# A nanobody against a TfoX/Sxy family protein

The target is a TfoX/Sxy family protein from Cyanobacteriota.

Target sequence: MDPEKVRFRDEMVRCLNQVAPVTARGMFGGYGLYCEGVMFALIAYNTLYFKVDDGNRQDYIDAGMGPFVYEGKGKPIQMSYYQLPETVLNEVPLLAEWVEKSHAAGRRAKQGKKGKRQKAKGRKQIQD

Starting nanobody, numbered sequentially along the chain: EVQLVESGGGLVQAGGSLRLSCVASGIDVSKAALAWYRQPPGNERDWVATITRRFRFSADSVKGRFTVSRDNAKNTLYLQMNSLEPEDTATYYCWDVKHDIWGQGTLVTVSS

Predicted complex (target, then binder):
Amino acid sequence: MDPEKVRFRDEMVRCLNQVAPVTARGMFGGYGLYCEGVMFALIAYNTLYFKVDDGNRQDYIDAGMGPFVYEGKGKPIQMSYYQLPETVLNEVPLLAEWVEKSHAAGRRAKQGKKGKRQKAKGRKQIQD
Amino acid sequence: EVQLVESGGGLVQAGGSLRLSCVASGIDVSKAALAWYRQPPGNERDWVATITRRFRFSADSVKGRFTVSRDNAKNTLYLQMNSLEPEDTATYYCWDVKHDIWGQGTLVTVSS
């Protein structure tokens, strides 16, 4: 248990709950952040990262932000989560917009995994 | 191309109510992220309330007293302000988050 990590987690969850019902779950070296059962963000090394796909990646590139990268066996592994700009974190309406986009990216990722099953109108099993 | 026009401000006694309107053009209010801000005399703009496709939320200082809503048929954003206090005196602005467009503002004065 690292008190600084716990304080950072609590502060980020409090900020995010201004715009959406957000909970944290522990994961390797950090926390996953969930809204309505969809993981849309993570915390690693006291830094907040949001889920990104083709639908929102340009926002992060334009803001000069890059992906979360962790070092596996001496080789970097890039994840589909990008650092959130502090300007967005500090402006509630912007934060709300970017949370919605990352939540949508998380929903698309879940639907992509479900897409290996045949999709039927009104009849599908949601993994989560 | 996006335009936002606020109205409904005025002078009101403490404890009273006002409803502000923000009429939008160039965007679809039903799908937009829109916010109310206010600028008290001599101070910076402060966030008041936001509406998105899925959620509505407001600053702690106005929670329970102010309600943001919209009328999709009129493409209009509203701020219902109840239990007004002198500290609520400000120019109120609406803001289109995506396009970074502000209205010109409407003045609310709350007398004690």

All structures and binding effects described here are model predictions, untested by experiment.

## 1. F55->L

With F55->L in CDR2, the binder scores far below the starting design, which remains the running best. The phenylalanine lies against the target's A20–P21 loop, whereas with leucine the model finds no reliable binding position. The smaller side chain may cover this loop too poorly to hold the starting interface together.

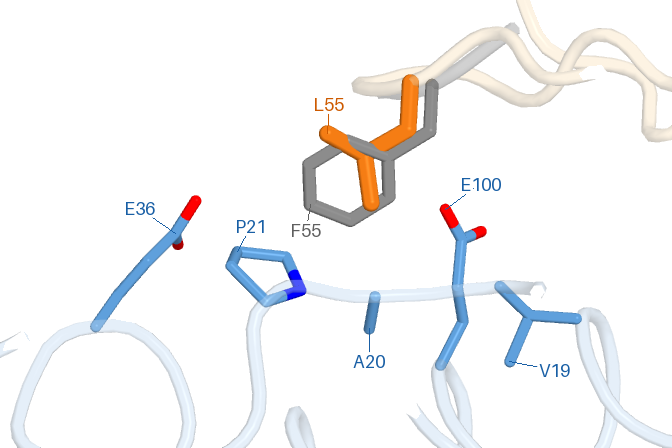
F55->L near target V19, A20, P21 and E36, with the old side chain gray, the new one orange and target residues blue. Only one of the repeated predictions is pictured each time, with dashes for its possible hydrogen bonds; the description keeps to bonds found in a majority of the models.

## 2. T52->N and F55->R

The CDR2 mutations T52->N and F55->R make predicted binding stronger, and this variant becomes the running best. N52 keeps threonine's hydrogen bond to target E100 and adds one to E97. R55 trades the ring's nonpolar contacts for a salt bridge with target E36. Hydrogen-bond donors and positive charge plausibly suit these glutamates, although the two contributions cannot be separated.

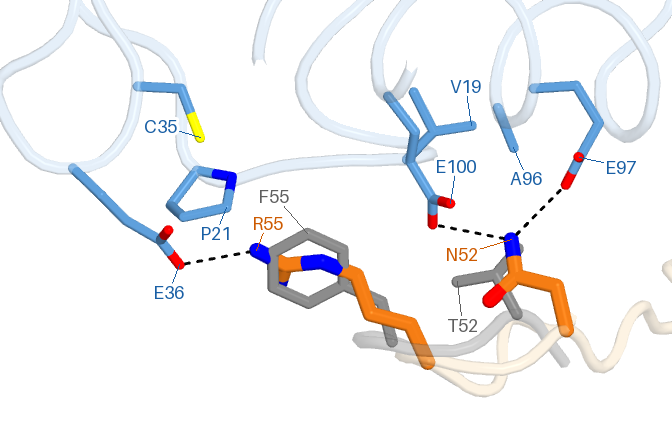
T52->N and F55->R with target P21, E36, E97 and E100.

## 3. A33->S, R54->L, R55->P and V97->A

Combining A33->S, R54->L, R55->P and V97->A gives a design that scores far below the running best and is dropped. No dependable complex emerges. Both replaced arginines pair with target E36, and the binder's V97 covers target P93 and L94, so the set probably sacrifices charge pairing and nonpolar contact together.

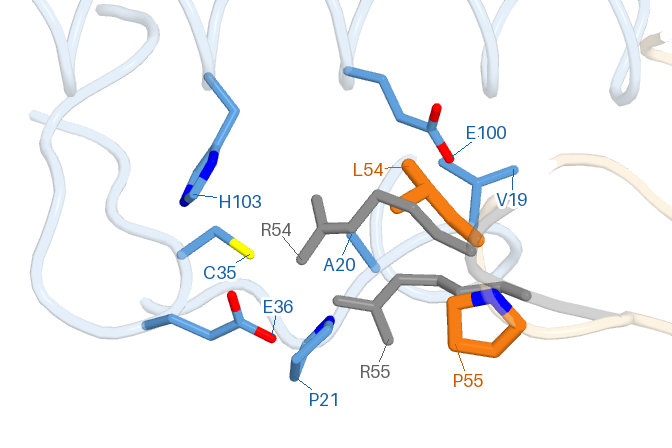
R54->L and R55->P overlaid on the earlier pose, near target P21, E36 and E100.

## 4. R54->F and F57->W

R54->F with F57->W leaves predicted binding far weaker, and neither is kept. The variant's placement is uncertain. Phenylalanine cannot reproduce R54's salt bridge to target E36, while tryptophan may be too bulky for the spot beside target V19 and A96.

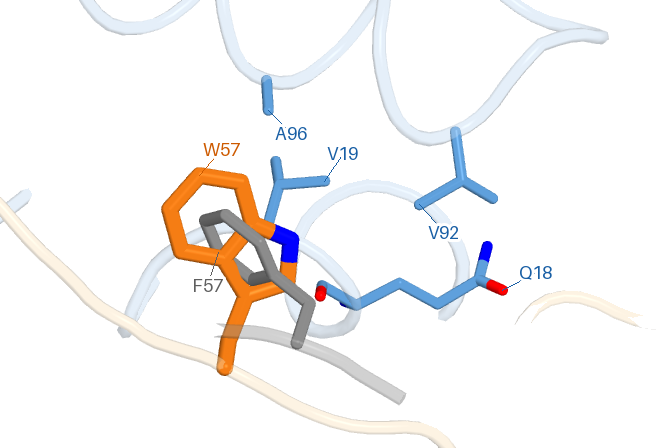
F57->W among target Q18, V19, V92 and A96.

## 5. T50->D, R55->W and W95->F

The variant carrying T50->D, R55->W and W95->F scores far below the running best and is discarded. It has no trustworthy pose to inspect. Aspartate could put a poorly solvated charge against target P93, and W55 cannot form a salt bridge with target E36. In CDR3, F95 offers a smaller ring to target E91, P93 and L94.

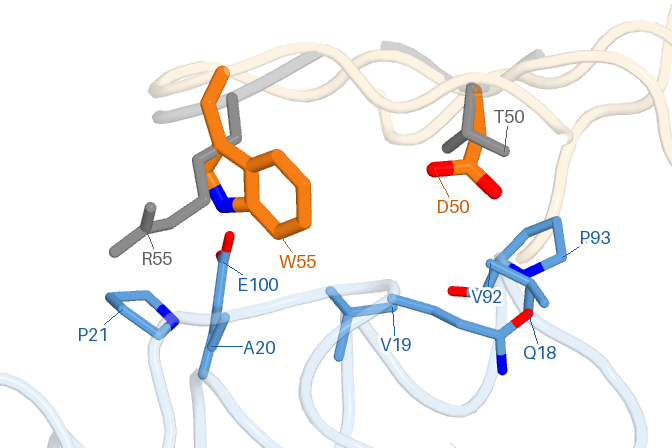
T50->D and R55->W laid onto the earlier pose, with target A20, P21 and P93.

## 6. F57->I

On its own, F57->I scores above the running best and replaces it. The phenylalanine touches target V19 and A96, while isoleucine retains only V19. The contacts alone do not explain the gain, though a compact, branched side chain may sit more comfortably between these two target helices.

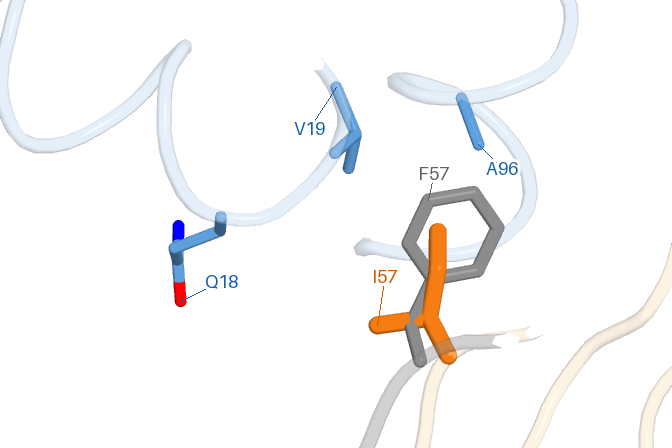
F57->I beside target Q18, V19 and A96.

## 7. A33->L, T50->M and N52->Y

A33->L, T50->M and N52->Y together leave predicted binding essentially unchanged, so the running best stands. L33 adds contact with target A96, M50 extends beyond P93 to V92 and A96, and Y52 hydrogen-bonds to E100. The binder also shifts: its R53 gains a salt bridge to target E100, while its R54 loses those to E36 and E100. Gains and losses appear to cancel.

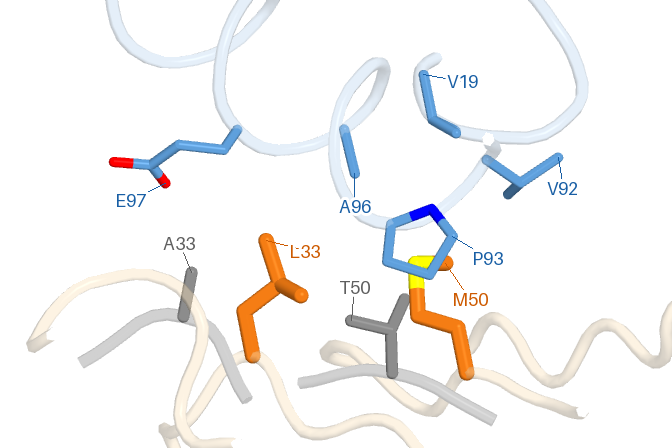
A33->L and T50->M against target V92, P93, A96 and E97.

## 8. R54->S and R55->P

After R54->S and R55->P, predicted binding is far weaker, and the pair is set aside. The model cannot settle on a bound arrangement. In the running best, both arginines pair with target E36, and R54 also pairs with E100. Serine and proline lack that reach and charge, and proline may also distort CDR2.

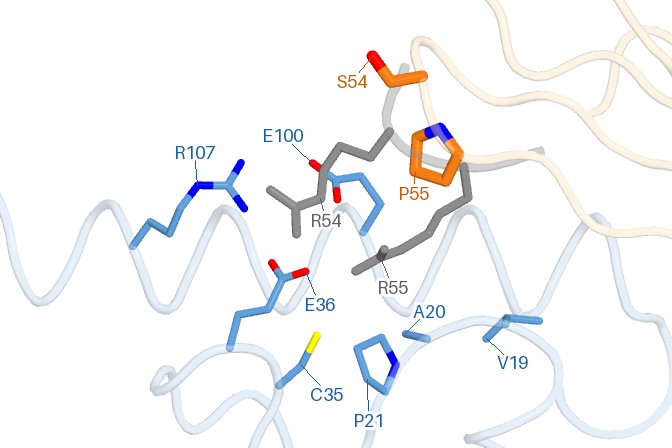
R54->S and R55->P superposed on the earlier pose, near target A20, E36 and E100.

## 9. T50->L, N52->R, R54->K and W95->L

With T50->L, N52->R, R54->K and W95->L, the design scores far below the running best, which is retained. Its binding mode is unresolved. Lysine preserves the charge at binder position 54 but lacks arginine's broad hydrogen-bonding group, and L95 offers less surface to target P93 and L94. Crowding by L50 or R52 is also possible.

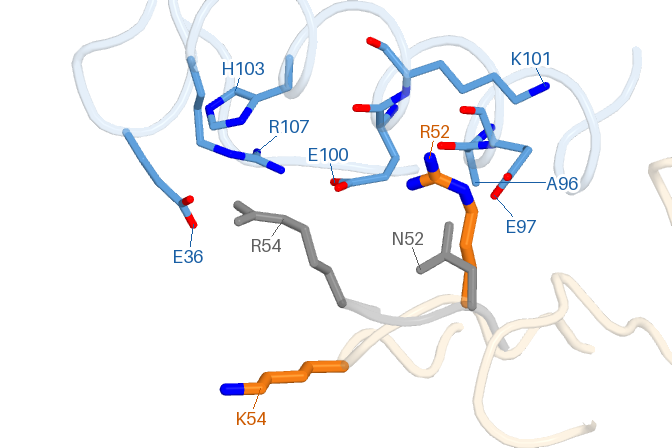
N52->R and R54->K placed on the earlier pose, with target E36, E97 and E100.

## 10. T50->V and I57->P

T50->V and I57->P score about level with the running best and are not adopted. Valine, close to threonine in shape, still rests on target P93, suggesting that the hydroxyl is dispensable. P57 touches target V92 instead of V19. Elsewhere, binder N52 gains a hydrogen bond to the target's V19 backbone, while R55 loses its salt bridge to E36.

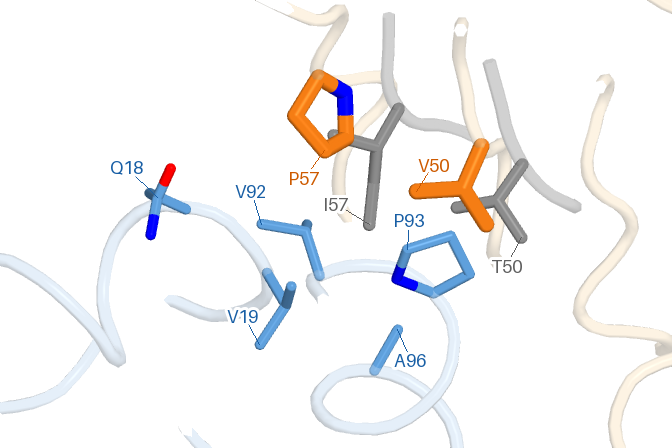
T50->V and I57->P with target V19, V92 and P93.

## 11. R55->N, I57->V and V97->K

Predicted binding is far weaker with R55->N, I57->V and V97->K, and none goes forward. No convincing complex is modelled. N55 cannot supply the salt bridge to target E36, and V57 has less bulk to set against target V19. K97 brings a charge toward the nonpolar target residues P93 and L94, which is likely costly.

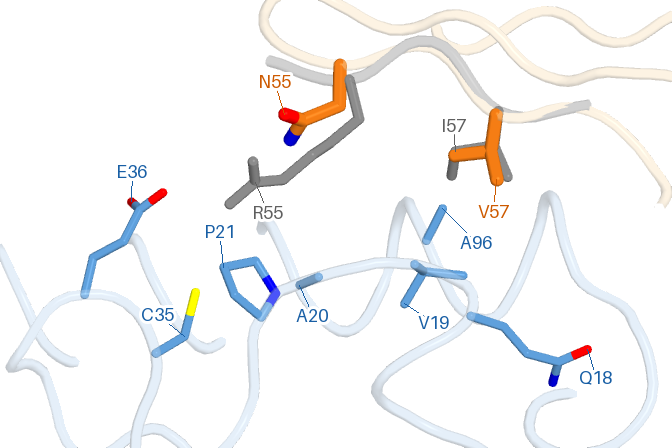
R55->N and I57->V overlaid on the earlier pose, near target V19, A20 and E36.

## 12. A32->S, A33->T, R53->K and K98->R

The set A32->S, A33->T, R53->K and K98->R scores above the running best and takes its place. In CDR1, position 32 still makes no lasting contact, but T33 touches target A96 and hydrogen-bonds to E97. K53 and R98, at positions previously unengaged, form salt bridges with target E100 and E97, respectively, despite nearby R107 and K101. Binder N52 bonds to the target's V19 backbone, and R55 gives up E36. Fuller engagement of the acidic helix face probably helps, but no single mutation can be credited.

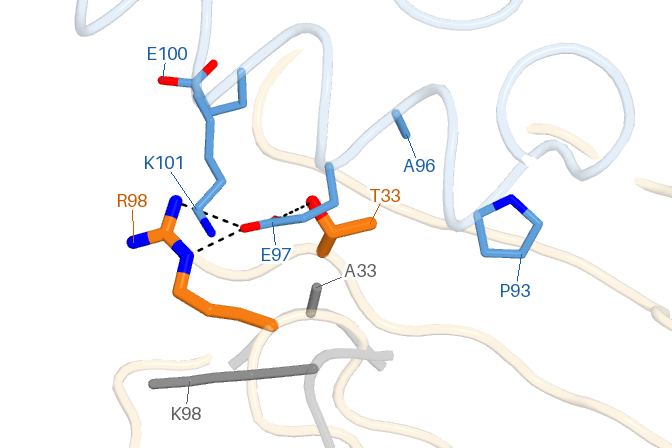
A33->T and K98->R beside target A96, E97 and K101.

## 13. A35->W, R54->K and V97->Y

A35->W, R54->K and V97->Y make predicted binding far weaker, leaving the running best in place. The model gives no credible placement. Binder A35 and V97 both meet target P93, where large rings may not fit. Lysine may also be unable to reproduce R54's network, which spans target A20, P21, C35, E36, E100 and H103.

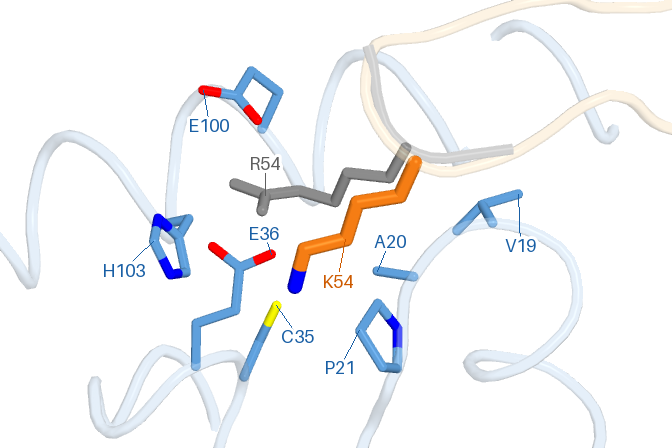
R54->K laid onto the earlier pose, among target P21, C35, E36, E100 and H103.

## 14. T33->H, A35->K, N52->M and K53->Y

Together, T33->H, A35->K, N52->M and K53->Y score far below the running best and are abandoned. Where this variant would sit is unclear. It replaces the binder side chains that hydrogen-bond to target E97 and the V19 backbone, and removes the charge facing E100. K35 also puts a long, charged group where alanine meets target P93.

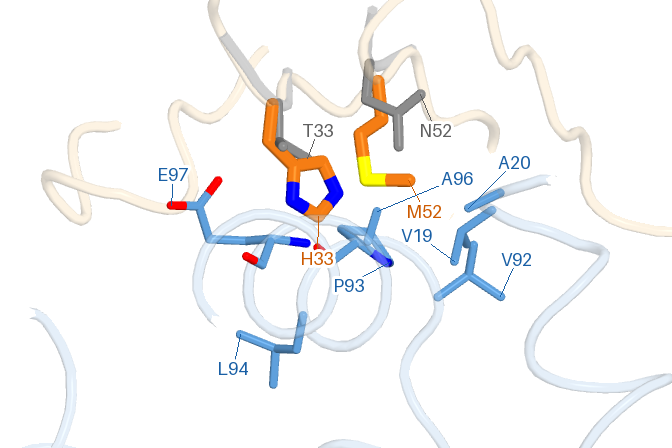
T33->H and N52->M superposed on the earlier pose, with target V19, A96 and E97.

## 15. T50->M, K53->N, R55->L and R98->H

Predicted binding is weaker with T50->M, K53->N, R55->L and R98->H, so the running best is unchanged. M50 again spreads over target V92, P93 and A96. However, N53 loses the salt bridge to target E100, and H98 replaces the one to E97 with hydrogen bonds to E97 and K101. L55 touches only target V19, whereas arginine runs along Q18 to P21 and bonds to the N17 backbone. These losses seem to outweigh methionine's extra coverage.

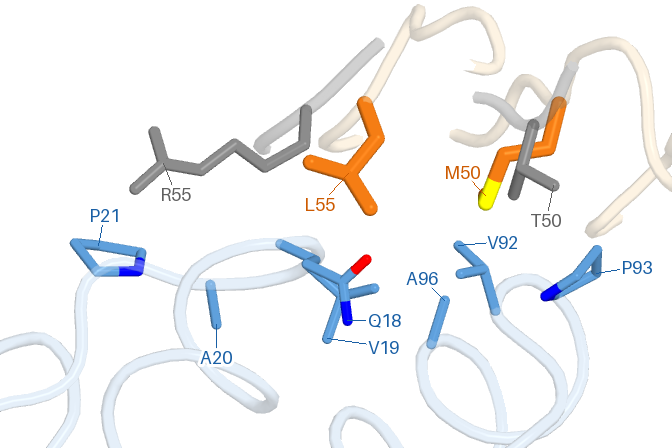
T50->M and R55->L with target Q18, V19, P21, V92 and P93.

## 16. R54->Y, R98->T and D100->N

The design with R54->Y, R98->T and D100->N scores above the running best and succeeds it. Y54 lies against target A20, P21, C35 and E36 and hydrogen-bonds to E36. T98 hydrogen-bonds to target E97, and binder R55 adds a bond to the A20 backbone. The salt bridges from binder positions 53, 54 and 98 disappear, but so does the likely repulsion of positions 54 and 98 by target R107 and K101. N100 makes no persistent contact, though it removes a negative charge from a binder facing an acidic surface. The individual contributions remain unresolved.

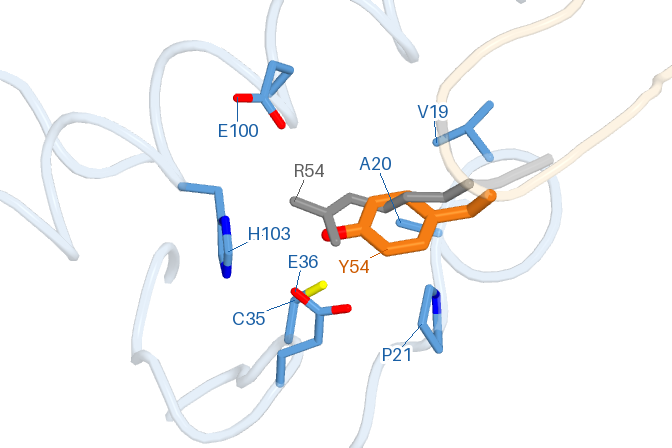
R54->Y among target A20, P21, C35 and E36.

## 17. T50->I, Y54->L and R55->P

T50->I, Y54->L and R55->P yield far weaker predicted binding and are not retained. I50 covers target V92, P93 and A96, but L54 leaves the E36 site for V99, E100 and H103. P55 touches only target P21, losing arginine's backbone bonds, and binder N52 loses its bond to V19. Releasing this target loop is the likeliest cost.

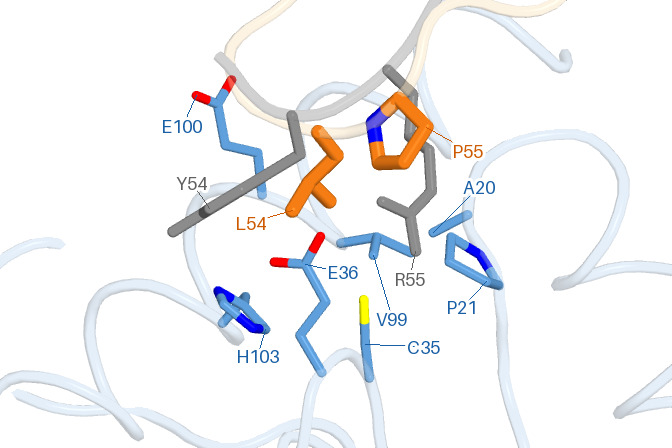
Y54->L and R55->P with the old binder laid onto the new pose, near target P21, E36, V99 and H103.

## 18. I57->F, V97->W and T98->N

With I57->F, V97->W and T98->N, the variant scores far below the running best and is dropped. F57 regains target A96, but step 6 already favors isoleucine here. W97 leaves target P93 and lies along E97, E100 and K101. Binder T33 and position 98 both lose target E97, and A35 loses P93, suggesting that the added bulk disturbs the fit against the helix.

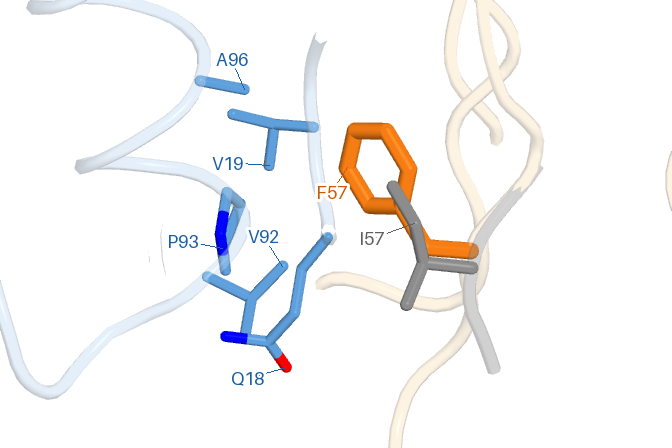
I57->F beside target V19, V92 and A96.

## What the target asks of a binder

The best design comes from step 16 and scores far above the start, with a confidently predicted interface. It carries A32->S, A33->T, T52->N, R53->K, R54->Y, F55->R, F57->I, K98->T and D100->N.

Final sequence: EVQLVESGGGLVQAGGSLRLSCVASGIDVSKSTLAWYRQPPGNERDWVATINKYRRISADSVKGRFTVSRDNAKNTLYLQMNSLEPEDTATYYCWDVTHNIWGQGTLVTVSS

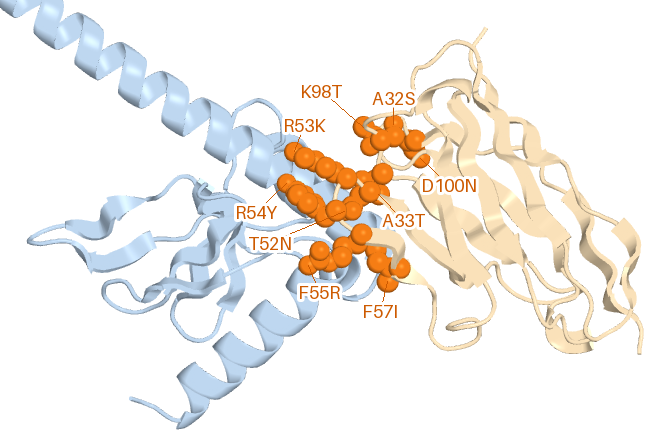
The final complex, with the target pale blue, the binder pale orange and side chains that differ from the start as orange spheres.

The predictions favor a close, largely nonpolar fit around target V92, P93 and L94, supplied by binder A35, Y37, W47, T50, W95 and V97, with Y37 also hydrogen-bonding to target E91. Position 50 appears to tolerate valine or methionine, and isoleucine outperforms phenylalanine at 57, beside target V19.

Along the target's N17–P21 stretch and at E36, they favor side chains that combine surface contact with hydrogen bonding: tyrosine at binder position 54, where arginine also serves, and arginine at 55, supported by asparagine at 52. At target E97, small hydroxyl-bearing residues, binder T33 and T98, suffice. The final interface needs no salt bridge.

The predictions argue against leucine or proline at binder position 55, against losing the hydrogen bond or salt bridge from 54 to target E36 without compensation, and against large or charged side chains at 35 and 97. Apart from leucine at 55, these cautions rest on combined mutations and are correspondingly less certain.